# A minibinder against the Peptococcus Fe2+ or Zn2+ uptake regulation protein

Target sequence: MKGRRYRTDNRDAIVNWFVTHEGEAISVAALKARLEAEGRGMSIATLYRNLALLSDDGWLTRTGDAVLGSDVYVYRKGPDGFMLHCLGCGKMESHHCSQAEALWRHIAESHHFLIDRQQVIIRGYCRECQDKHRSQTTTF

Starting binder sequence: SFHISDYVDLDDIEAAEKFMDKVLKEAGLNPYDVYADITEVFRKNRDKEYFTQKDWEKLADIIAKKQKNGEKYKDILLSVVEVMLKFLMLN

Predicted complex (target, then binder):
Amino acid sequence: MKGRRYRTDNRDAIVNWFVTHEGEAISVAALKARLEAEGRGMSIATLYRNLALLSDDGWLTRTGDAVLGSDVYVYRKGPDGFMLHCLGCGKMESHHCSQAEALWRHIAESHHFLIDRQQVIIRGYCRECQDKHRSQTTTF
Amino acid sequence: SFHISDYVDLDDIEAAEKFMDKVLKEAGLNPYDVYADITEVFRKNRDKEYFTQKDWEKLADIIAKKQKNGEKYKDILLSVVEVMLKFLMLN
């Protein structure tokens, strides 16, 4: 007797990868390769369908890689999360901070503005790119 | 005209996807950028029961204008749009 796992198995593999790699942004091509290496390959259409549904449900964040221009997906747990985007190297990382909820509340209460918490992106420079950025900002 | 079904059995989804990757790459097109654009239209129209020939043509034109060689290979893009949308509509 076989269980009914055909579509839930594919969705479960995708979900498990993202849960075990929380905050890691990945392109669809890279995710397909990772799943294939784990013996959990699926068709391109199946992969895209599940990513689209998970993103539409708000579970995944889909964005373009400003450097590479490809679709990139990331999983962030909880409503107090945000994305950091490095303008030097293009890396995007999901983070959680307990102070973020207080900031969101302040903006709502003092500025009467409801932030879309799943699309908060803060742009700047990661640790590796800060020395290059400081050099560029001090050029004569 | 170009039709993917002339070269591969569309019931073999993996073979059809391999063929689509091949012809897109040979045309100098990025397959994953093409698939991403098609999937976004699928996502925005999830309640739609079917896509028409005019829908396929419009999407193929949009994608062709975004790709460096896209206008030259619009017939390939049109067939890929049709096939990929059909695959995305499968449960």

All structures and outcomes here are model predictions, untested by experiment.

## Binder contacts along the target's Ser43 to Leu53

The first design changes the binder's Ile13 to Lys, Glu17 to Thr, Leu88 to Phe and Leu90 to Phe. Ile13 grazes the target's Ser43, while Glu17 hydrogen-bonds to the target backbone at Ile44 and Ala45. Leu88 rests on the target's Ala45 and Arg49, and the Leu90 backbone hydrogen-bonds to that arginine.

This design is predicted to bind far more weakly than the start. It has no reliable bound pose, and the loss cannot be assigned to one substitution.

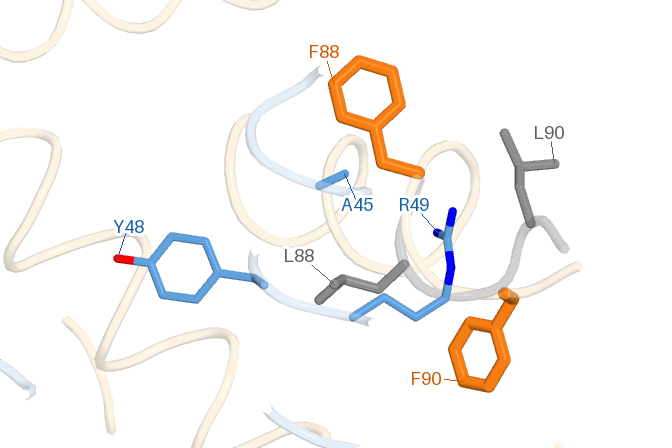
Leu88 to Phe and Leu90 to Phe, overlaid on the earlier pose, with old side chains gray, new ones orange and the target's Ala45, Tyr48 and Arg49 blue. Each close-up shows one of several predicted models, with close polar atoms joined by dashes; only those that persist from model to model count as bonds in the text.

The next design changes Phe42 to Trp in the binder's second helix, where Phe lies against the target's Arg49. It comes out far ahead in the prediction and becomes the best design so far. Trp42 keeps that contact and also reaches the target's Leu53, so its larger ring probably buries more nonpolar surface.

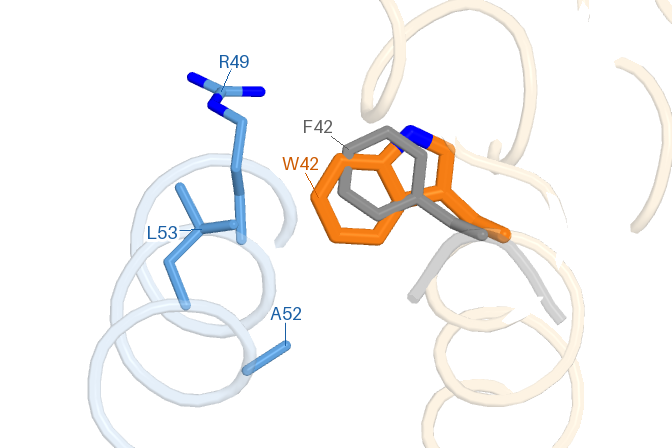
Phe42 to Trp beside the target's Arg49, Ala52 and Leu53.

With Trp42 carried forward, Glu17 to Arg reverses the binder's charge beside the target's Ser43, Ile44 and Ala45. The substitution is predicted to be very damaging, leaving no dependable pose. Ile44 and Ala45 begin a target helix, whose exposed backbone NH groups likely welcome a carboxylate and disfavor a positive charge.

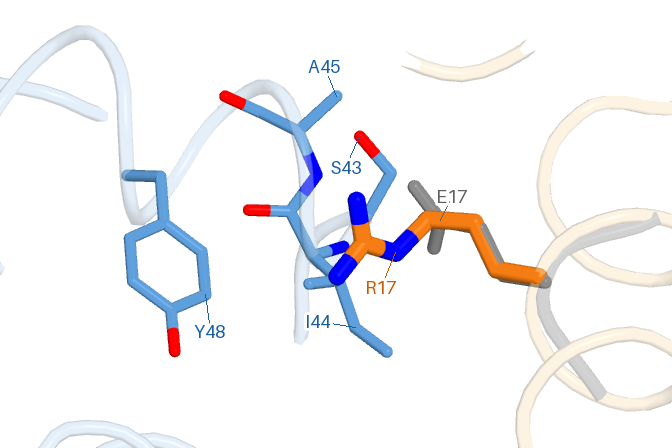
Glu17 to Arg, overlaid on the earlier pose near the target's Ser43, Ile44 and Ala45.

Another design combines Glu14 to Tyr, Glu17 to Gln, Tyr35 to Phe and Ala36 to Tyr. Glu17 caps the target helix, and Glu14 brushes the target's Met42 and Ser43. Tyr35 covers the target's Ile44 and Tyr48, while Ala36 skims its Tyr48 and Asp71.

Predicted binding is much weaker, with no convincing pose. Gln resembles Glu without the charge, which may matter, although the other substitutions could also be responsible.

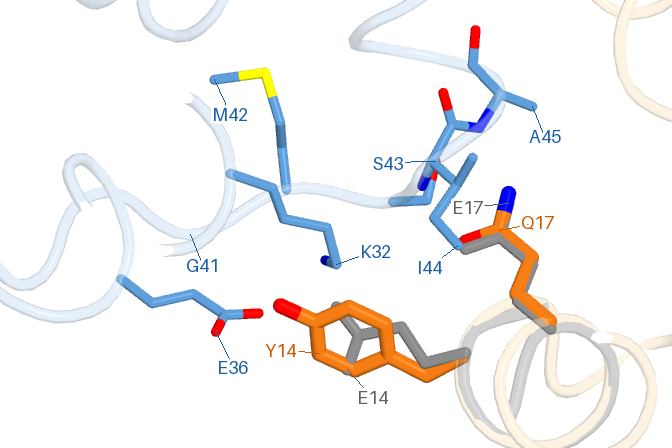
Glu17 to Gln and Glu14 to Tyr, overlaid on the earlier pose near the target's Met42, Ser43, Ile44 and Ala45.

Glu17 to Gln returns with Tyr32 to Thr, Ala36 to Asn and Leu88 to Gln. The binder's Tyr32 touches the target's Ala29 and uses its own backbone to hydrogen-bond to the target's Tyr48. Leu88 covers the target's Ala45 and Arg49.

The design falls far behind in the prediction and finds no trustworthy pose. Losing both the capping charge and nonpolar packing is a plausible cause.

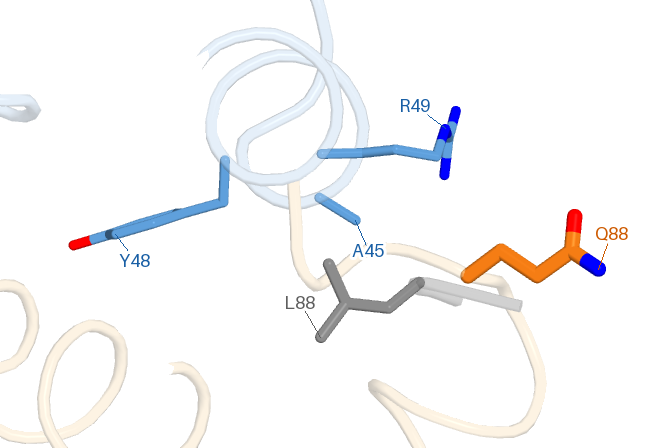
Leu88 to Gln, overlaid on the earlier pose near the target's Ala45, Tyr48 and Arg49.

## The binder's second helix and following loop

Ala36 to Gly removes a methyl group that only just reaches the target's Tyr48 and Asp71. It is predicted to be tolerated, without gain, and is not kept. Gly makes the same faint contacts, suggesting that the methyl contributes little.

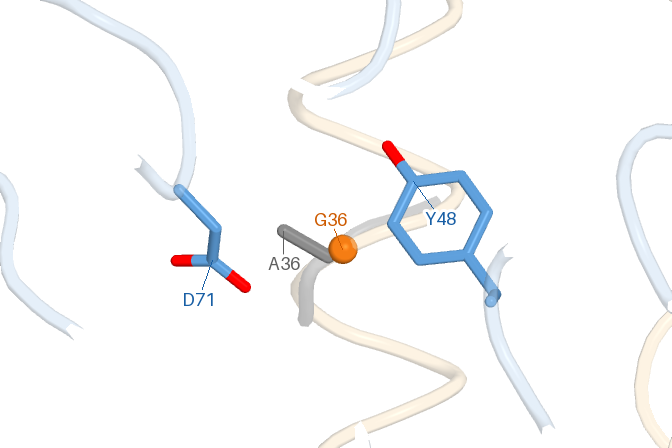
Ala36 to Gly beside the target's Tyr48 and Asp71.

The next design makes three aromatic substitutions: Glu40 to Trp, Trp42 to Tyr and Arg46 to Tyr. Glu40 forms a salt bridge with the target's Arg62, and Trp42 covers the target's Arg49 and Leu53. Arg46 touches that leucine and pairs with the target's Asp56.

Together they are predicted to be very damaging. Trp40 leans on Arg62 without a salt bridge, Tyr42 scarcely reaches Arg49, and Tyr46 makes no lasting contact. Lost charge pairing and the smaller ring at position 42 may both contribute.

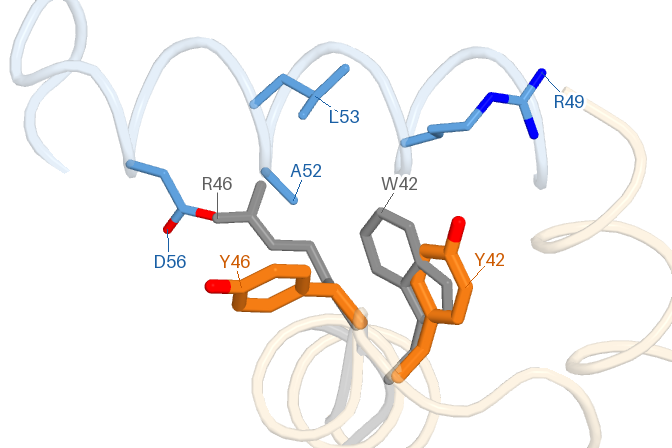
Arg46 to Tyr and Trp42 to Tyr beside the target's Arg49, Ala52, Leu53 and Asp56.

## Around the target's Ala45

Glu14 to Asp, Asp21 to Asn, Met84 to Asp and Leu88 to Arg come next. Glu14 is peripheral and Asp21 has no persistent contact. Met84 sits on the target's Ala45 and Tyr48, and Leu88 on its Ala45 and Arg49.

The design is predicted to bind far more weakly, and no pose is credible. It likely suffers from burying charges in a nonpolar patch and placing Arg88 beside a target arginine.

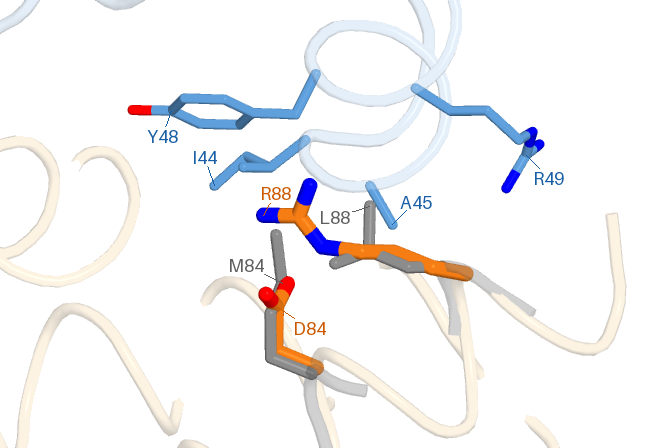
Leu88 to Arg and Met84 to Asp, overlaid on the earlier pose near the target's Ala45, Tyr48 and Arg49.

A further design changes Glu17 to Ile, Ala36 to Met and Phe87 to Trp. Glu17 supplies the helix cap, Ala36 makes only glancing contacts, and the Phe87 backbone hydrogen-bonds to the target's Arg49.

It comes out far behind in the prediction, without a settled pose. An Ile side chain cannot accept the capping hydrogen bonds, and the bulkier Met and Trp may add crowding.

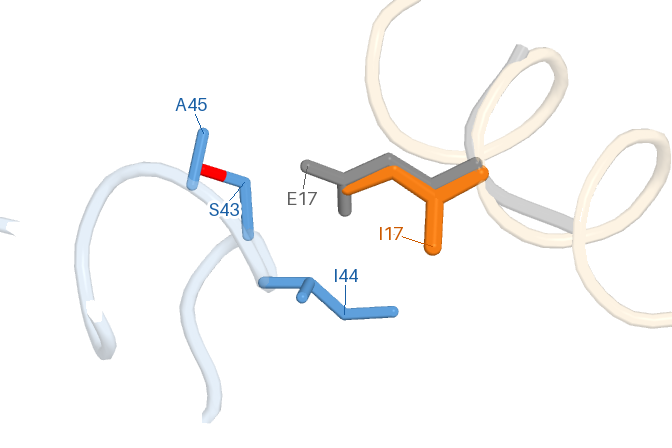
Glu17 to Ile, overlaid on the earlier pose near the target's Ser43, Ile44 and Ala45.

## The target's Gly69 to Asp71 and the neighboring helix

Asp33 to Ser, Ala36 to Gly and Gln67 to Val are tried together. Asp33 hydrogen-bonds to the target's Ser70, Ala36 skims the target's Tyr48 and Asp71, and Gln67 lies in a binder loop without regular target contact.

This design is predicted to bind more tightly and becomes the best design so far. Ser33 hydrogen-bonds to the target's Gly69 backbone, while the other two positions gain nothing. Removing an acid near the target's Asp71 may help. Gly36 alone was neutral, but the effects of Ser33 and Val67 cannot be separated.

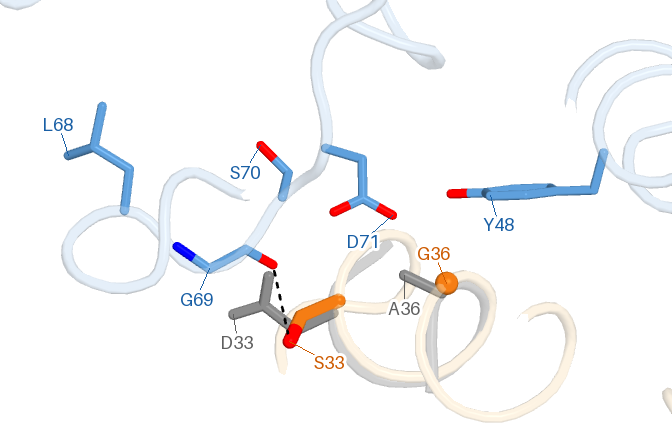
Asp33 to Ser and Ala36 to Gly beside the target's Tyr48, Gly69, Ser70 and Asp71.

Built on this, the next design changes Glu17 to Asp, Gly36 to Glu, Leu88 to His and Leu90 to Gln. Glu17 caps the target helix, Gly36 hardly engages the target, and both leucines contact the target's Arg49.

It comes out about level in the prediction and is not kept. The binder shifts: Asp17 hydrogen-bonds to the target's Thr46 and pairs with its Arg49, while the binder's Asp21 takes over the target's Ile44 backbone. Glu36 hydrogen-bonds to the target's Tyr48 but nears its like-charged Asp71. His88 still touches Arg49, and Gln90 disengages. The gains may offset losses such as the binder's Glu40 salt bridge.

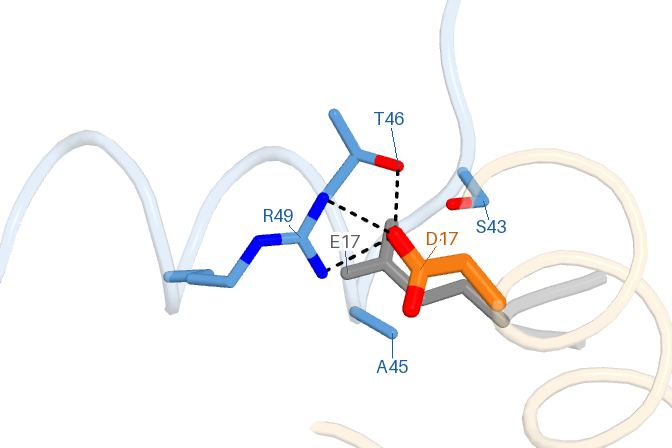
Glu17 to Asp near the target's Ser43, Ala45, Thr46 and Arg49, with the old binder overlaid on the new pose.

## The target's Ile44, Tyr48 and Arg49

Another design combines Gly36 to Ala, Thr39 to Val, Trp42 to Tyr and Glu49 to Lys. Gly36 grazes the target's Tyr48 and Thr39 rests against it. Trp42 spans the target's Arg49, Ala52 and Leu53, while the binder's Glu49 has no stable contact.

Predicted binding is weaker. Ala36, Val39 and Lys49 behave much like their predecessors, but Tyr42 retains only Arg49. Reduced coverage by the smaller ring is a likely contributor.

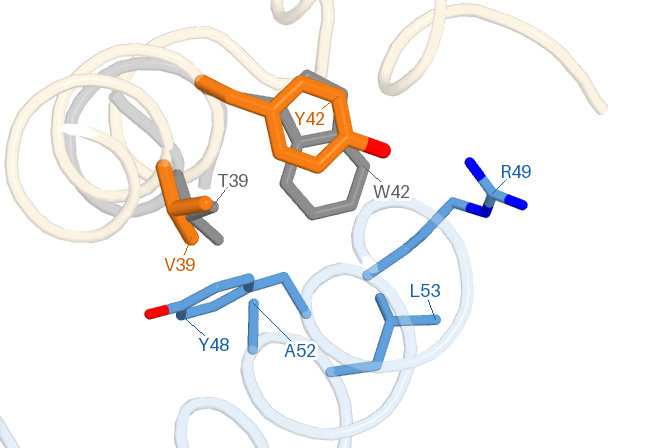
Trp42 to Tyr and Thr39 to Val beside the target's Tyr48, Arg49, Ala52 and Leu53.

Leu90 to Phe, now alone, alters a binder residue whose backbone hydrogen-bonds to the target's Arg49. The prediction is essentially unchanged, and Leu stays. Phe90 has no consistent contact, so that hydrogen bond seems dispensable.

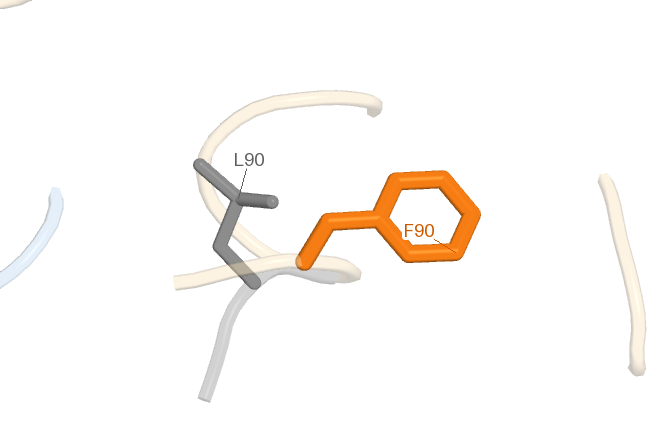
Leu90 to Phe, with no target residue near enough to draw.

Next come Ile13 to Arg, Tyr35 to Phe and Arg46 to Lys. Ile13 brushes the target's Ser43, Tyr35 covers its Ile44 and Tyr48, and Arg46 engages its Leu53 and Asp56.

The design comes out behind in the prediction. In a shifted pose, Phe35 keeps its packing, while Lys46 keeps the salt bridge but loses Leu53. Arg13 presses against Ser43 and approaches the target's Arg49, so charge repulsion may add to the cost.

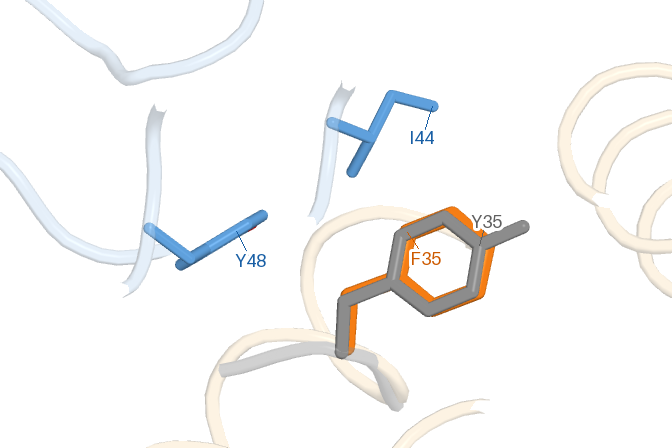
Tyr35 to Phe beside the target's Ile44 and Tyr48.

A further design changes Asp21 to Ala, Tyr32 to Asp, Met84 to Val and Phe87 to Met. Asp21 just reaches the target's Ile44, and Tyr32 lies across the target's Val28, Ala29 and Tyr48. Met84 and Phe87 both touch the target's Ala45.

The combination is predicted to be very damaging, with no reliable pose. Replacing an aromatic ring with a charge and reducing neighboring hydrophobic side chains probably undermines the central packing.

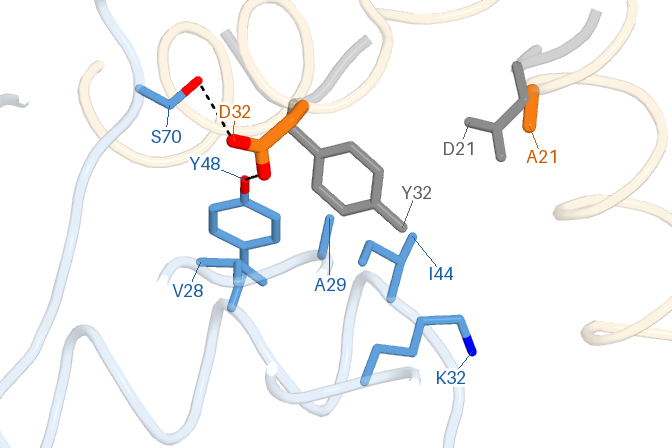
Tyr32 to Asp and Asp21 to Ala near the target's Val28, Ala29, Ile44 and Tyr48.

## The edges of the interface

Ile13 to Asn replaces a binder residue in slight contact with the target's Ser43. The design is predicted to bind more weakly. Asn13 makes no sustained contact, but so small a loss hardly explains the result. Asn may suit the binder's first helix less well.

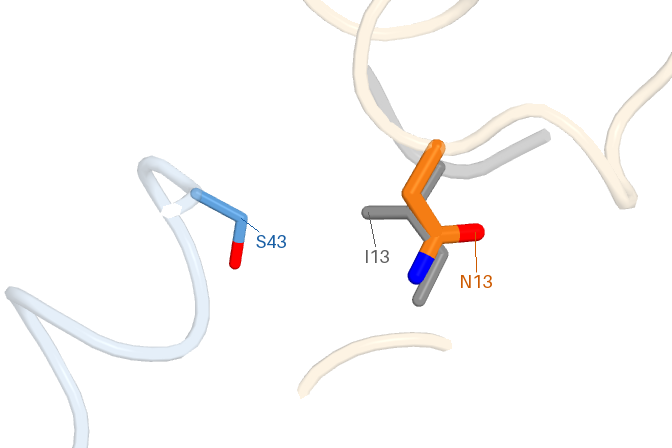
Ile13 to Asn near the target's Ser43.

Ser33 to Asp and Gly36 to Ala restore starting residues, alongside Glu40 to Asp and Leu90 to Gln. Ser33 bonds to the target's Gly69, Gly36 skims its Tyr48 and Asp71, Glu40 pairs with its Arg62, and the Leu90 backbone bonds to its Arg49.

The prediction puts this design behind. Asp33 hydrogen-bonds to the target's Ser70 again, and the other positions keep their contacts. The contacts give no clear cause, though the result fits a preference for Ser at position 33.

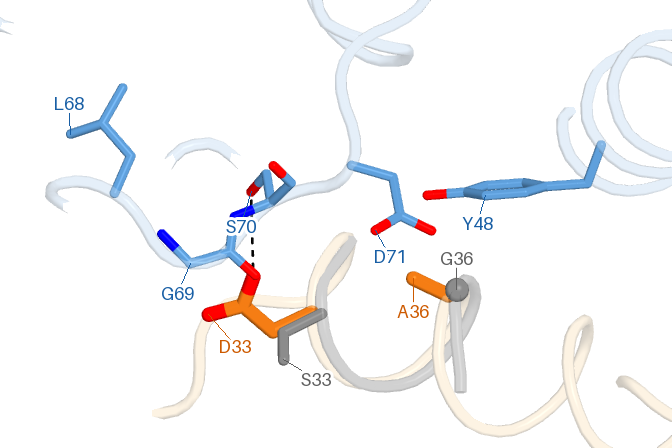
Ser33 to Asp and Gly36 to Ala beside the target's Tyr48, Gly69, Ser70 and Asp71.

The next design combines Gly36 to Pro, Glu40 to Asp, Lys58 to Glu and Phe87 to Leu. Gly36 grazes the target's Tyr48, Glu40 pairs with its Arg62, and Phe87 contacts its Ala45 and Arg49. Lys58 has no lasting target contact.

These substitutions are predicted to be advantageous and are kept. Pro36 settles against Tyr48, Asp40 loses the salt bridge and nears the target's Asp71, Leu87 only brushes Arg49, and Glu58 remains unengaged. The pose shifts so that the binder's Glu17 meets the target's Thr46 and Arg49, while the binder's Asp21 caps the target helix. This arrangement may outweigh the losses, but no single substitution can take the credit.

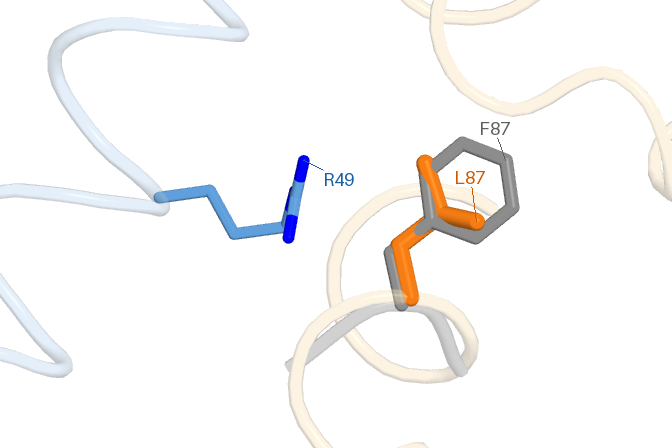
Phe87 to Leu near the target's Arg49, with the old binder overlaid on the new pose.

## The whole interface

That design is the best overall, with a confidently modelled interface and far tighter predicted binding than the start. It carries Asp33 to Ser, Ala36 to Pro, Glu40 to Asp, Phe42 to Trp, Lys58 to Glu, Gln67 to Val and Phe87 to Leu.

Final binder sequence: SFHISDYVDLDDIEAAEKFMDKVLKEAGLNPYSVYPDITDVWRKNRDKEYFTQKDWEELADIIAKKVKNGEKYKDILLSVVEVMLKLLMLN

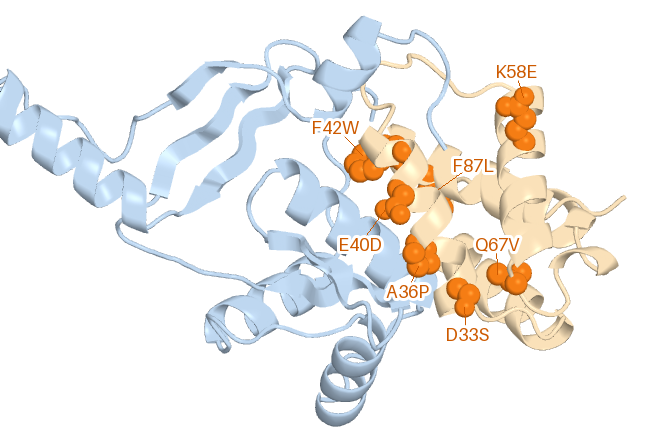
The final complex, with the target pale blue, the binder pale orange and side chains that differ from the start as orange spheres.

The predictions favor Trp at binder position 42, reaching the target's Ala52 and Leu53. It is the only gain isolated by a single substitution. They also favor acidic side chains near the start of the target's Ile44 helix: Glu or Asp at binder position 17, with Asp21 capping the helix when residue 17 pairs with the target's Arg49.

In between, the favored designs cover the target's Ile44, Ala45, Tyr48 and Arg49 with aromatic Tyr32 and Tyr35 and nonpolar Met84 and Leu88. The binder's Arg46 pairs with the target's Asp56. Ser33 and Pro36 belong to successful combinations, whereas position 90 is permissive and the salt bridge from position 40 appears expendable.

The predictions argue against a positive or neutral residue at binder position 17, a smaller ring at 42 and Asn at 13. They also disfavor charges at 32, 84 and 88, although that evidence, like the evidence on neutral residues at 17, comes only from combined substitutions.